Client: The target is the ribonuclease VapC: MIIDTSAIMAIINDEPEADAFATLVAGSAVTRISAATLVETSIVIDRSLPPGTHERLDALLDGSAIEVEAVTAEHAHLARTAHRRYGRGSGHAARLNFGDCFSYALAKATGEPLLYKGDDFGHTDIRSALE

The starting design is a 71-residue minibinder: MTEEILVAEMKIYEKRLAKIRAKKRAAKEAGDPGQYEFLRADIEEILREMKATQRELAAVRKRKRRRRRRR

The two are predicted to dock like this:
Amino acid sequence: MIIDTSAIMAIINDEPEADAFATLVAGSAVTRISAATLVETSIVIDRSLPPGTHERLDALLDGSAIEVEAVTAEHAHLARTAHRRYGRGSGHAARLNFGDCFSYALAKATGEPLLYKGDDFGHTDIRSALE
Amino acid sequence: MTEEILVAEMKIYEKRLAKIRAKKRAAKEAGDPGQYEFLRADIEEILREMKATQRELAAVRKRKRRRRRRR
Repeated sequence: MIIDTSAIMAIINDEPEADAFATLVAGSAVTRISAATLVETSIVIDRSLPPGTHERLDALLDGSAIEVEAVTAEHAHLARTAHRRYGRGSGHAARLNFGDCFSYALAKATGEPLLYKGDDFGHTDIRSALE
Repeated sequence: MTEEILVAEMKIYEKRLAKIRAKKRAAKEAGDPGQYEFLRADIEEILREMKATQRELAAVRKRKRRRRRRR
């Protein structure tokens, strides 16, 4: 499965969804994050959360053996297409931002479901890991 | 030979998680941050063990599929 920033933040902050998300990740043989999504997550922590939150992020990546995937030319092409279809200014309900497009791209390239919180990706053709 | 054992281990982890998560919620409601953080760390260790067991289970299942094809 592919994991988005929104799901990582839910786990780290122990939001209502955290226990279900963490169990789903532990029950999956492989969990992947885009390198771009990892950078986005780190920036969200820098802007909004205590510096000790980076230790929680690192513990989650290591403890759940989450694989960081490099951004390839294929991923960049898929992210361009995603932004044109679902991005801000497209008129689409999904309204994916820059970082969302890389979570989308990795999920599309692998055919794997995406674990996310909220509604944005639900308006796309990406399968939810919750479903 | 090991698949049934690994499946049973996953079930045990799920039951342990349910119990410790209930205690974590109670500690949060009681305003006991020391106990909350202690239980949160316990949960993280169990999830690490679950992930390792799940990866092993997937590997066993993959080897079984390859043996069936070769026969």

Where do they meet?

Consultant: The binder lays two helices against a mostly helical face of VapC. The site includes the target's acidic Asp14 and Asp19, a stretch rich in small residues from Ala22 to Thr31, and a helix bearing Arg56, Ala59 and Gly63. All structures and outcomes here are computed predictions, with no experimental check.

Client: Each mutant is compared with the running best, initially the starting design. What does Lys24Arg do in the binder's first helix?

Consultant: It is predicted to bind much more weakly. Lys24 forms salt bridges with the target's Asp14 and Asp19, whereas the arginine mutant has no reliable placement on VapC. The charge is unchanged, so the broader guanidinium group may fit poorly between those carboxylates.

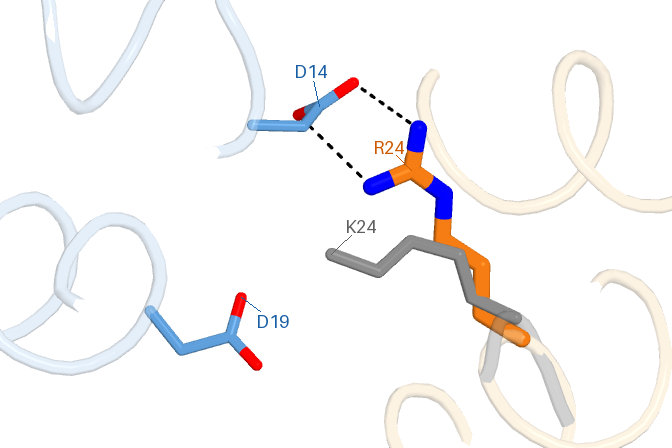
Lys24Arg beside the target's Asp14 and Asp19, with the old side chain gray, the new one orange and target residues blue. The close-ups each come from a single predicted structure, whose polar contacts are dashed; the text goes by what most predictions agree on, which may be fewer bonds.

Client: And Arg40His, in the second helix?

Consultant: Predicted binding is far weaker. Arg40 hydrogen-bonds to the backbone of the target's Ile11 and Ile12, despite lying against the like-charged Arg56. Histidine leaves the complex uncertain, probably because it is too short to reach that backbone.

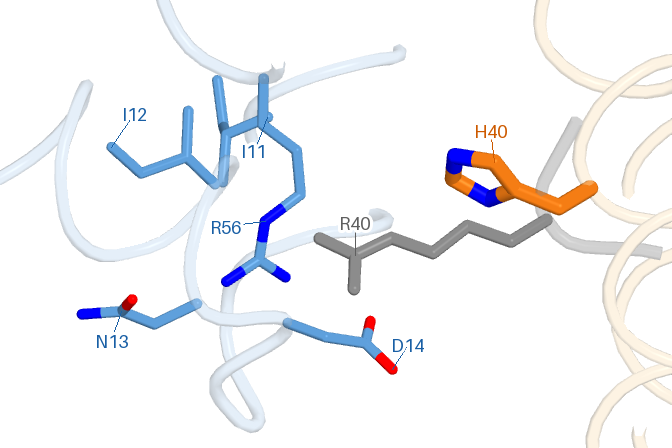
Arg40His with the target's Ile11, Ile12 and Arg56.

Client: What about Lys51Arg, further along that helix?

Consultant: This mutant is expected to bind much more weakly. Lys51 hydrogen-bonds to the target's Thr31 and the backbone of Val25 and Ser28, while resting against Ala26, Ser28 and Ser64. No dependable arrangement emerges with arginine, suggesting a niche sized for lysine's compact amino group.

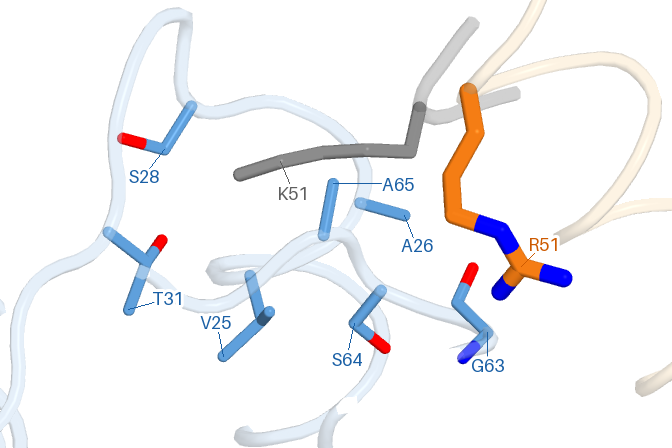
Lys51Arg among the target's Val25, Ala26, Ser28, Thr31 and Ser64.

Client: How does Arg55Gln fare?

Consultant: It is predicted to bind more tightly and becomes the running best. Arg55 touches the target's Ala29 and forms a salt bridge with Glu67. Glutamine keeps only the Ala29 contact, so the contacts do not explain the gain, though an exposed salt bridge can be worth little in water.

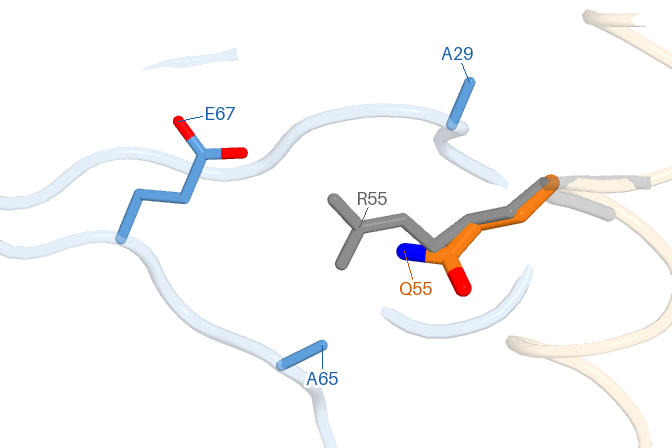
Arg55Gln near the target's Ala29 and Glu67.

Client: With Gln55 in place, what does Glu44Phe do?

Consultant: Tighter binding is predicted, so Phe44 is carried forward too. Glu44, on the second helix, pairs with the target's Arg56 in the starting design but only grazes it in the Gln55 background. Phenylalanine lies against Ala59 instead, plausibly trading a marginal charge interaction for buried nonpolar surface.

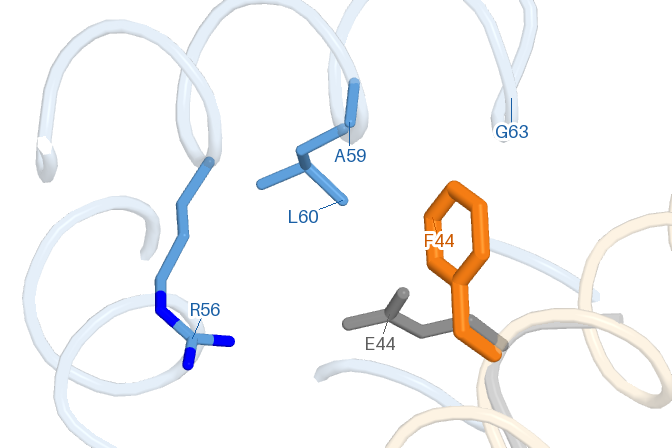
Glu44Phe beside the target's Arg56, Ala59 and Gly63.

Client: And Leu17Val, in the first helix?

Consultant: The prediction is weaker binding. Both side chains just brush the target's Thr23, but the surroundings shift. The binder's Arg21 loses its hydrogen bonds to Thr23 and the Asp19 backbone, and its Arg25 loses a salt bridge to Asp19. New contacts from Leu47 and Met50 to the target's Thr23, and from Gln54 to Ala29, apparently fail to compensate.

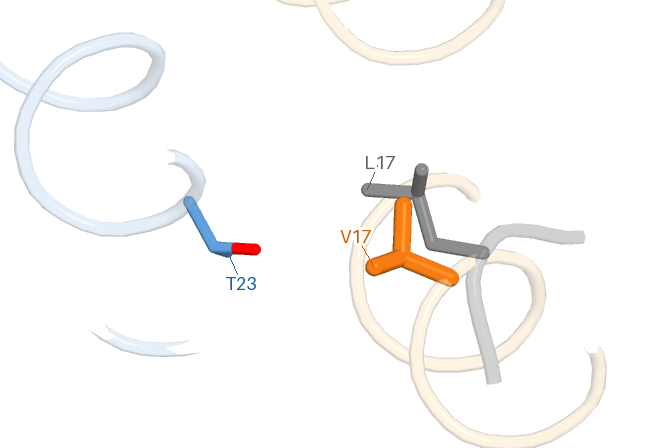
Leu17Val near the target's Thr23.

Client: What happens with Lys15Ala?

Consultant: It is predicted to bind about as tightly as the running best, and is not kept. Neither residue at this first-helix position makes lasting contact with VapC, which fits the lack of effect.

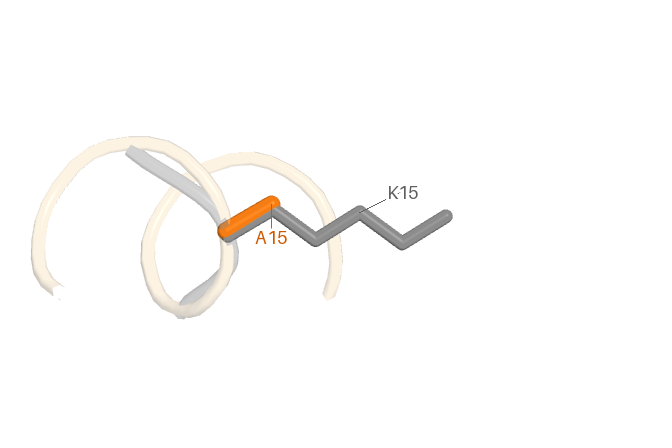
Lys15Ala, with no target residue close enough to be drawn.

Client: How about Arg40Phe?

Consultant: It should bind far more weakly, according to the prediction. In the running best, Arg40 hydrogen-bonds to the target's Ile12 backbone and sits near Arg56. Phenylalanine removes the like charge but cannot donate that bond, and the binder's placement becomes uncertain. Together with histidine, this suggests the position needs a long hydrogen-bond donor.

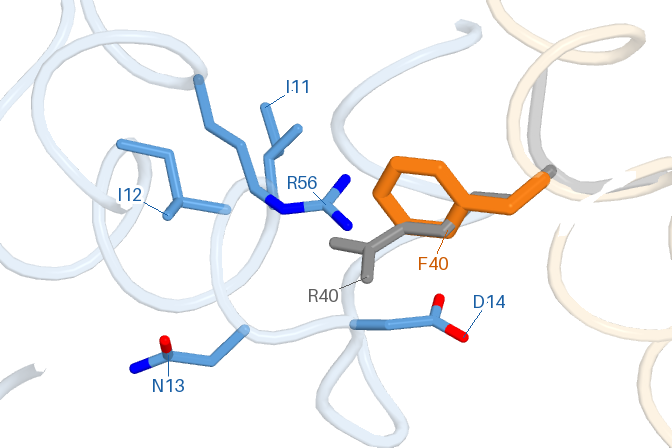
Arg40Phe laid onto the earlier design's pose, with the target's Ile11, Ile12, Asp14 and Arg56.

Client: And Tyr36Lys, early in the second helix?

Consultant: Much weaker binding is predicted. Tyr36 hydrogen-bonds to the target's Asp14. Lysine could in principle pair with that aspartate, yet it yields no trustworthy complex. The rigid ring may be needed to hold a donor in the right spot.

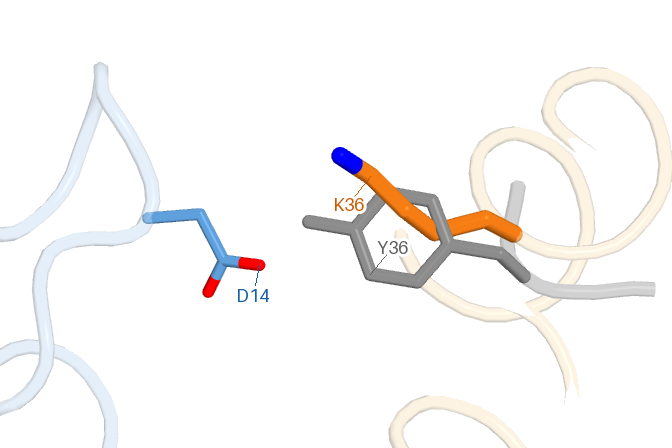
Tyr36Lys beside the target's Asp14.

Client: What does Glu37Arg do next door?

Consultant: This mutant is predicted to bind far more weakly. Glu37 forms a salt bridge with the target's Arg56, while arginine makes no persistent contact, and the binder's Arg25 also loses its bridge to Asp19. Reversing the charge probably turns attraction to Arg56 into repulsion.

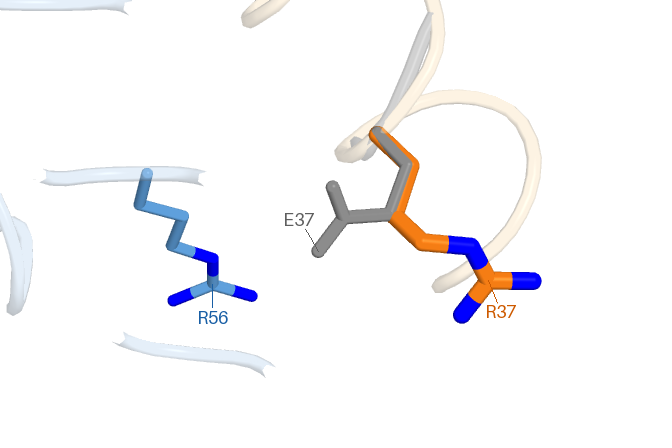
Glu37Arg near the target's Arg56.

Client: How does Leu47Phe compare?

Consultant: Its predicted binding is much weaker. Leu47, midway along the second helix, nestles against the target's Ala22 and Ala26. With phenylalanine the binder finds no well-defined position, perhaps because the ring is too bulky to let the helices sit close.

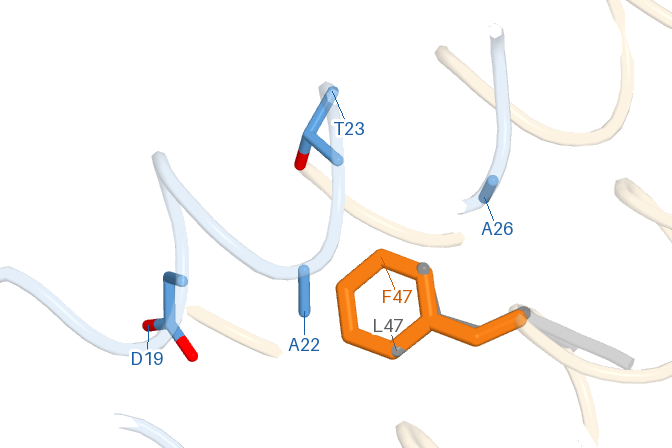
Leu47Phe facing the target's Asp19, Ala22, Thr23 and Ala26.

Client: What about Lys51Arg now that Phe44 and Gln55 are present?

Consultant: Again it is predicted to bind much more weakly. Lys51 still bonds to the target's Thr31 and the Val25 and Ser28 backbone, and arginine again leaves the complex unresolved. The same result in both backgrounds strengthens the case for a lysine-shaped niche.

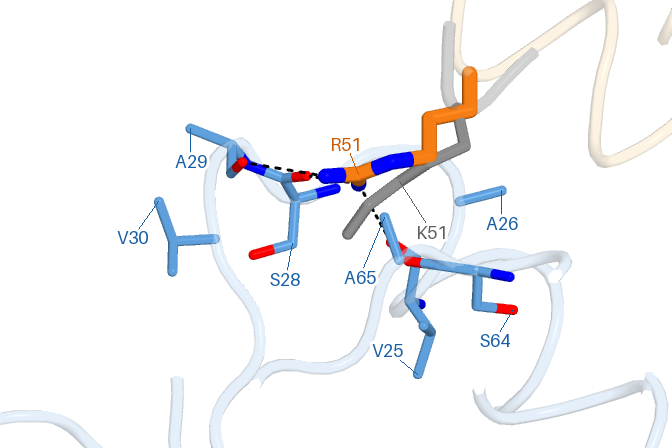
Lys51Arg with the target's Val25, Ala26, Ser28 and Ser64.

Client: And Leu17Ile?

Consultant: Far weaker binding is expected. Like leucine, isoleucine only skims the target's Thr23. The binder's Ile43 gains contact with Asp19 and its Met50 with Thr23, but Arg21 loses its hydrogen bonds to both those target residues and its salt bridge to Asp19. Isoleucine and valine both branch at the beta carbon, which may disturb how the first helix presents Arg21.

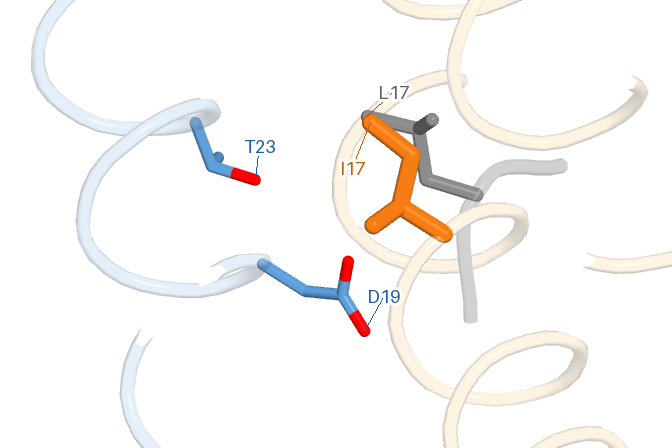
Leu17Ile near the target's Asp19 and Thr23.

Client: What does Lys24Ala do?

Consultant: It is predicted to bind much more weakly. Alanine cannot replace the salt bridges from Lys24 to the target's Asp14 and Asp19, and no credible docking remains. Given the arginine result, both charge and shape appear to matter here.

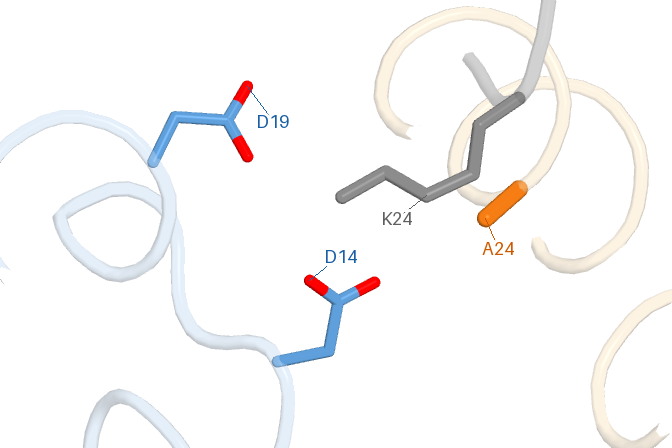
Lys24Ala beside the target's Asp14 and Asp19.

Client: How does Gln54Ile fare, late in the second helix?

Consultant: The mutant is expected to bind far more weakly. Gln54 lies against the target's Gly27 and Ser28, whereas isoleucine retains only Gly27, although the binder's Phe44 picks up a contact with Ile11. A branched, nonpolar side chain may be a poor match for the exposed backbone where this target helix ends.

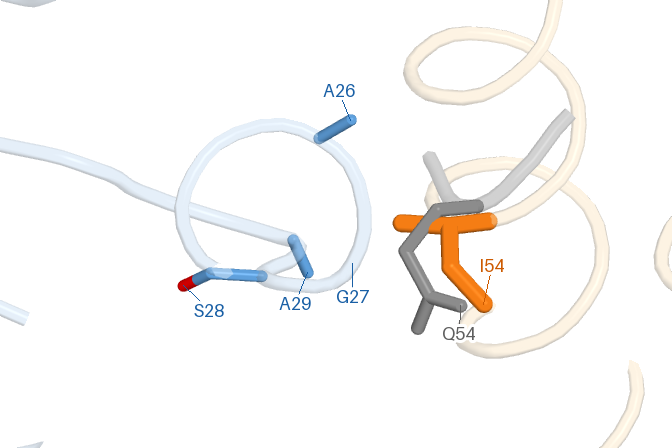
Gln54Ile by the target's Ala26, Gly27, Ser28 and Ala29.

Client: And Gln54Glu?

Consultant: Binding is predicted to be weaker. Glutamate touches the target's Gly27 and Ser28 just as glutamine does, so contacts alone do not account for it. A negative charge may be unwelcome near the backbone carbonyls at the end of a helix.

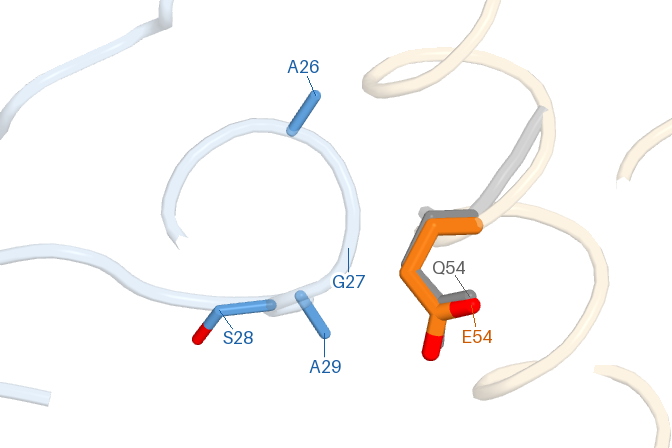
Gln54Glu beside the target's Gly27 and Ser28.

Client: What about Leu47Ala?

Consultant: Predicted binding is much weaker. Leucine's contact with the target's Ala22 and Ala26 gives way to a complex too uncertain to read. Alanine probably leaves a gap where phenylalanine would crowd, pointing to a medium-sized hydrophobic side chain.

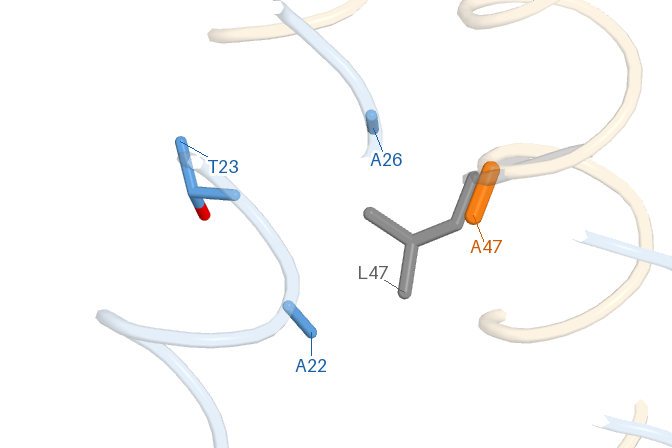
Leu47Ala facing the target's Ala22, Thr23 and Ala26.

Client: What does Gln54Ser do?

Consultant: It is predicted to bind more tightly, and joins Phe44 and Gln55 in the running best. Where glutamine simply rests on the target's Gly27 and Ser28, serine touches Gly27 and hydrogen-bonds to the backbone of Ala26 and Ser28. A small, neutral hydroxyl seems to satisfy this backbone in a way that isoleucine and glutamate cannot.

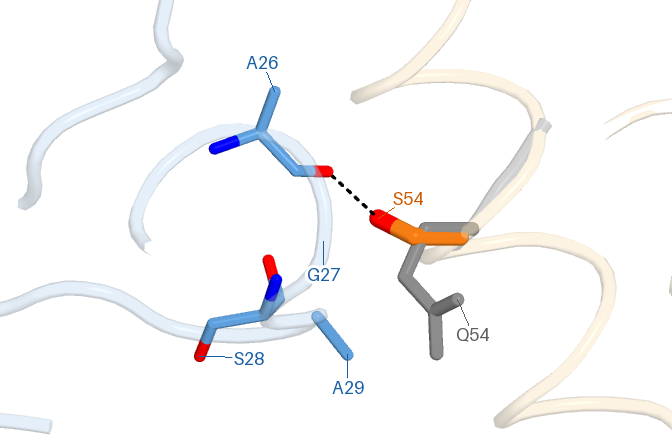
Gln54Ser with the target's Ala26, Gly27 and Ser28.

Client: And Lys11Glu, in the first helix?

Consultant: Predicted binding is essentially unchanged, so Lys11 stays. Neither residue has a steady contact with VapC. The binder's Arg40 comes to rest against the target's Arg56, with no evident effect.

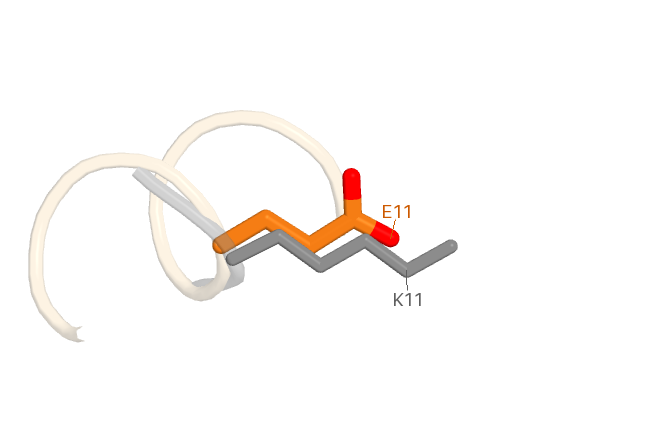
Lys11Glu, with no target residue near enough to be drawn.

Client: Which design comes out best overall?

Consultant: The Glu44Phe/Gln54Ser/Arg55Gln mutant, with this sequence: MTEEILVAEMKIYEKRLAKIRAKKRAAKEAGDPGQYEFLRADIFEILREMKATSQELAAVRKRKRRRRRRR

It is predicted to bind much more tightly than the starting design, and its interface is modelled with confidence. Phe44 here covers the target's Ala59 and Gly63, and Gln55 hydrogen-bonds to the Ala29 backbone.

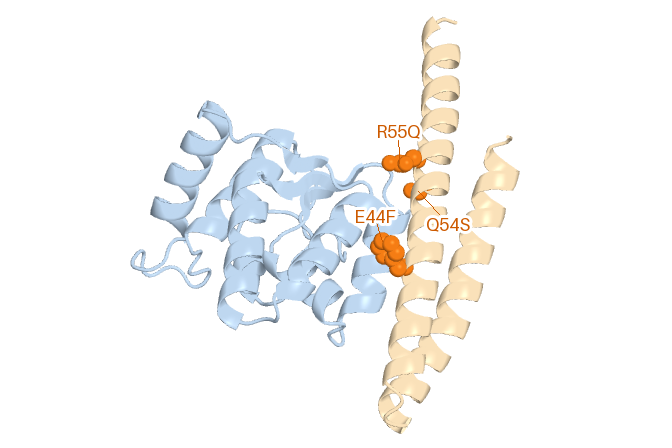
The whole final complex, with the target pale blue, the binder pale orange and the side chains that differ from the start as orange spheres.

Client: So what does this target want from a binder?

Consultant: The predictions favor precisely shaped polar anchors. These are the binder's Lys24 between the target's Asp14 and Asp19, Tyr36 bonding to Asp14, Glu37 opposite Arg56, Arg40 reaching the Ile11 and Ile12 backbone, and Lys51 in the niche by Val25, Ser28 and Thr31. The binder's Arg21 also grips Asp19 and Thr23, apparently helped by Leu17, though its importance is only inferred.

Against the target's alanines, they favor a medium-sized hydrophobic residue at binder position 47 and an aromatic ring at 44. Beside the target's Ala26 to Ala29, neutral polar residues do best, with serine at 54 and glutamine at 55. Binder positions 11 and 15 appear tolerant.

The predictions argue against arginine in place of Lys24 or Lys51, positive charge at 37, beta branching at 17, a much larger or smaller residue at 47, and isoleucine or glutamate at 54. They also disfavor trading the anchors at 24, 36 and 40 for side chains of different reach or shape.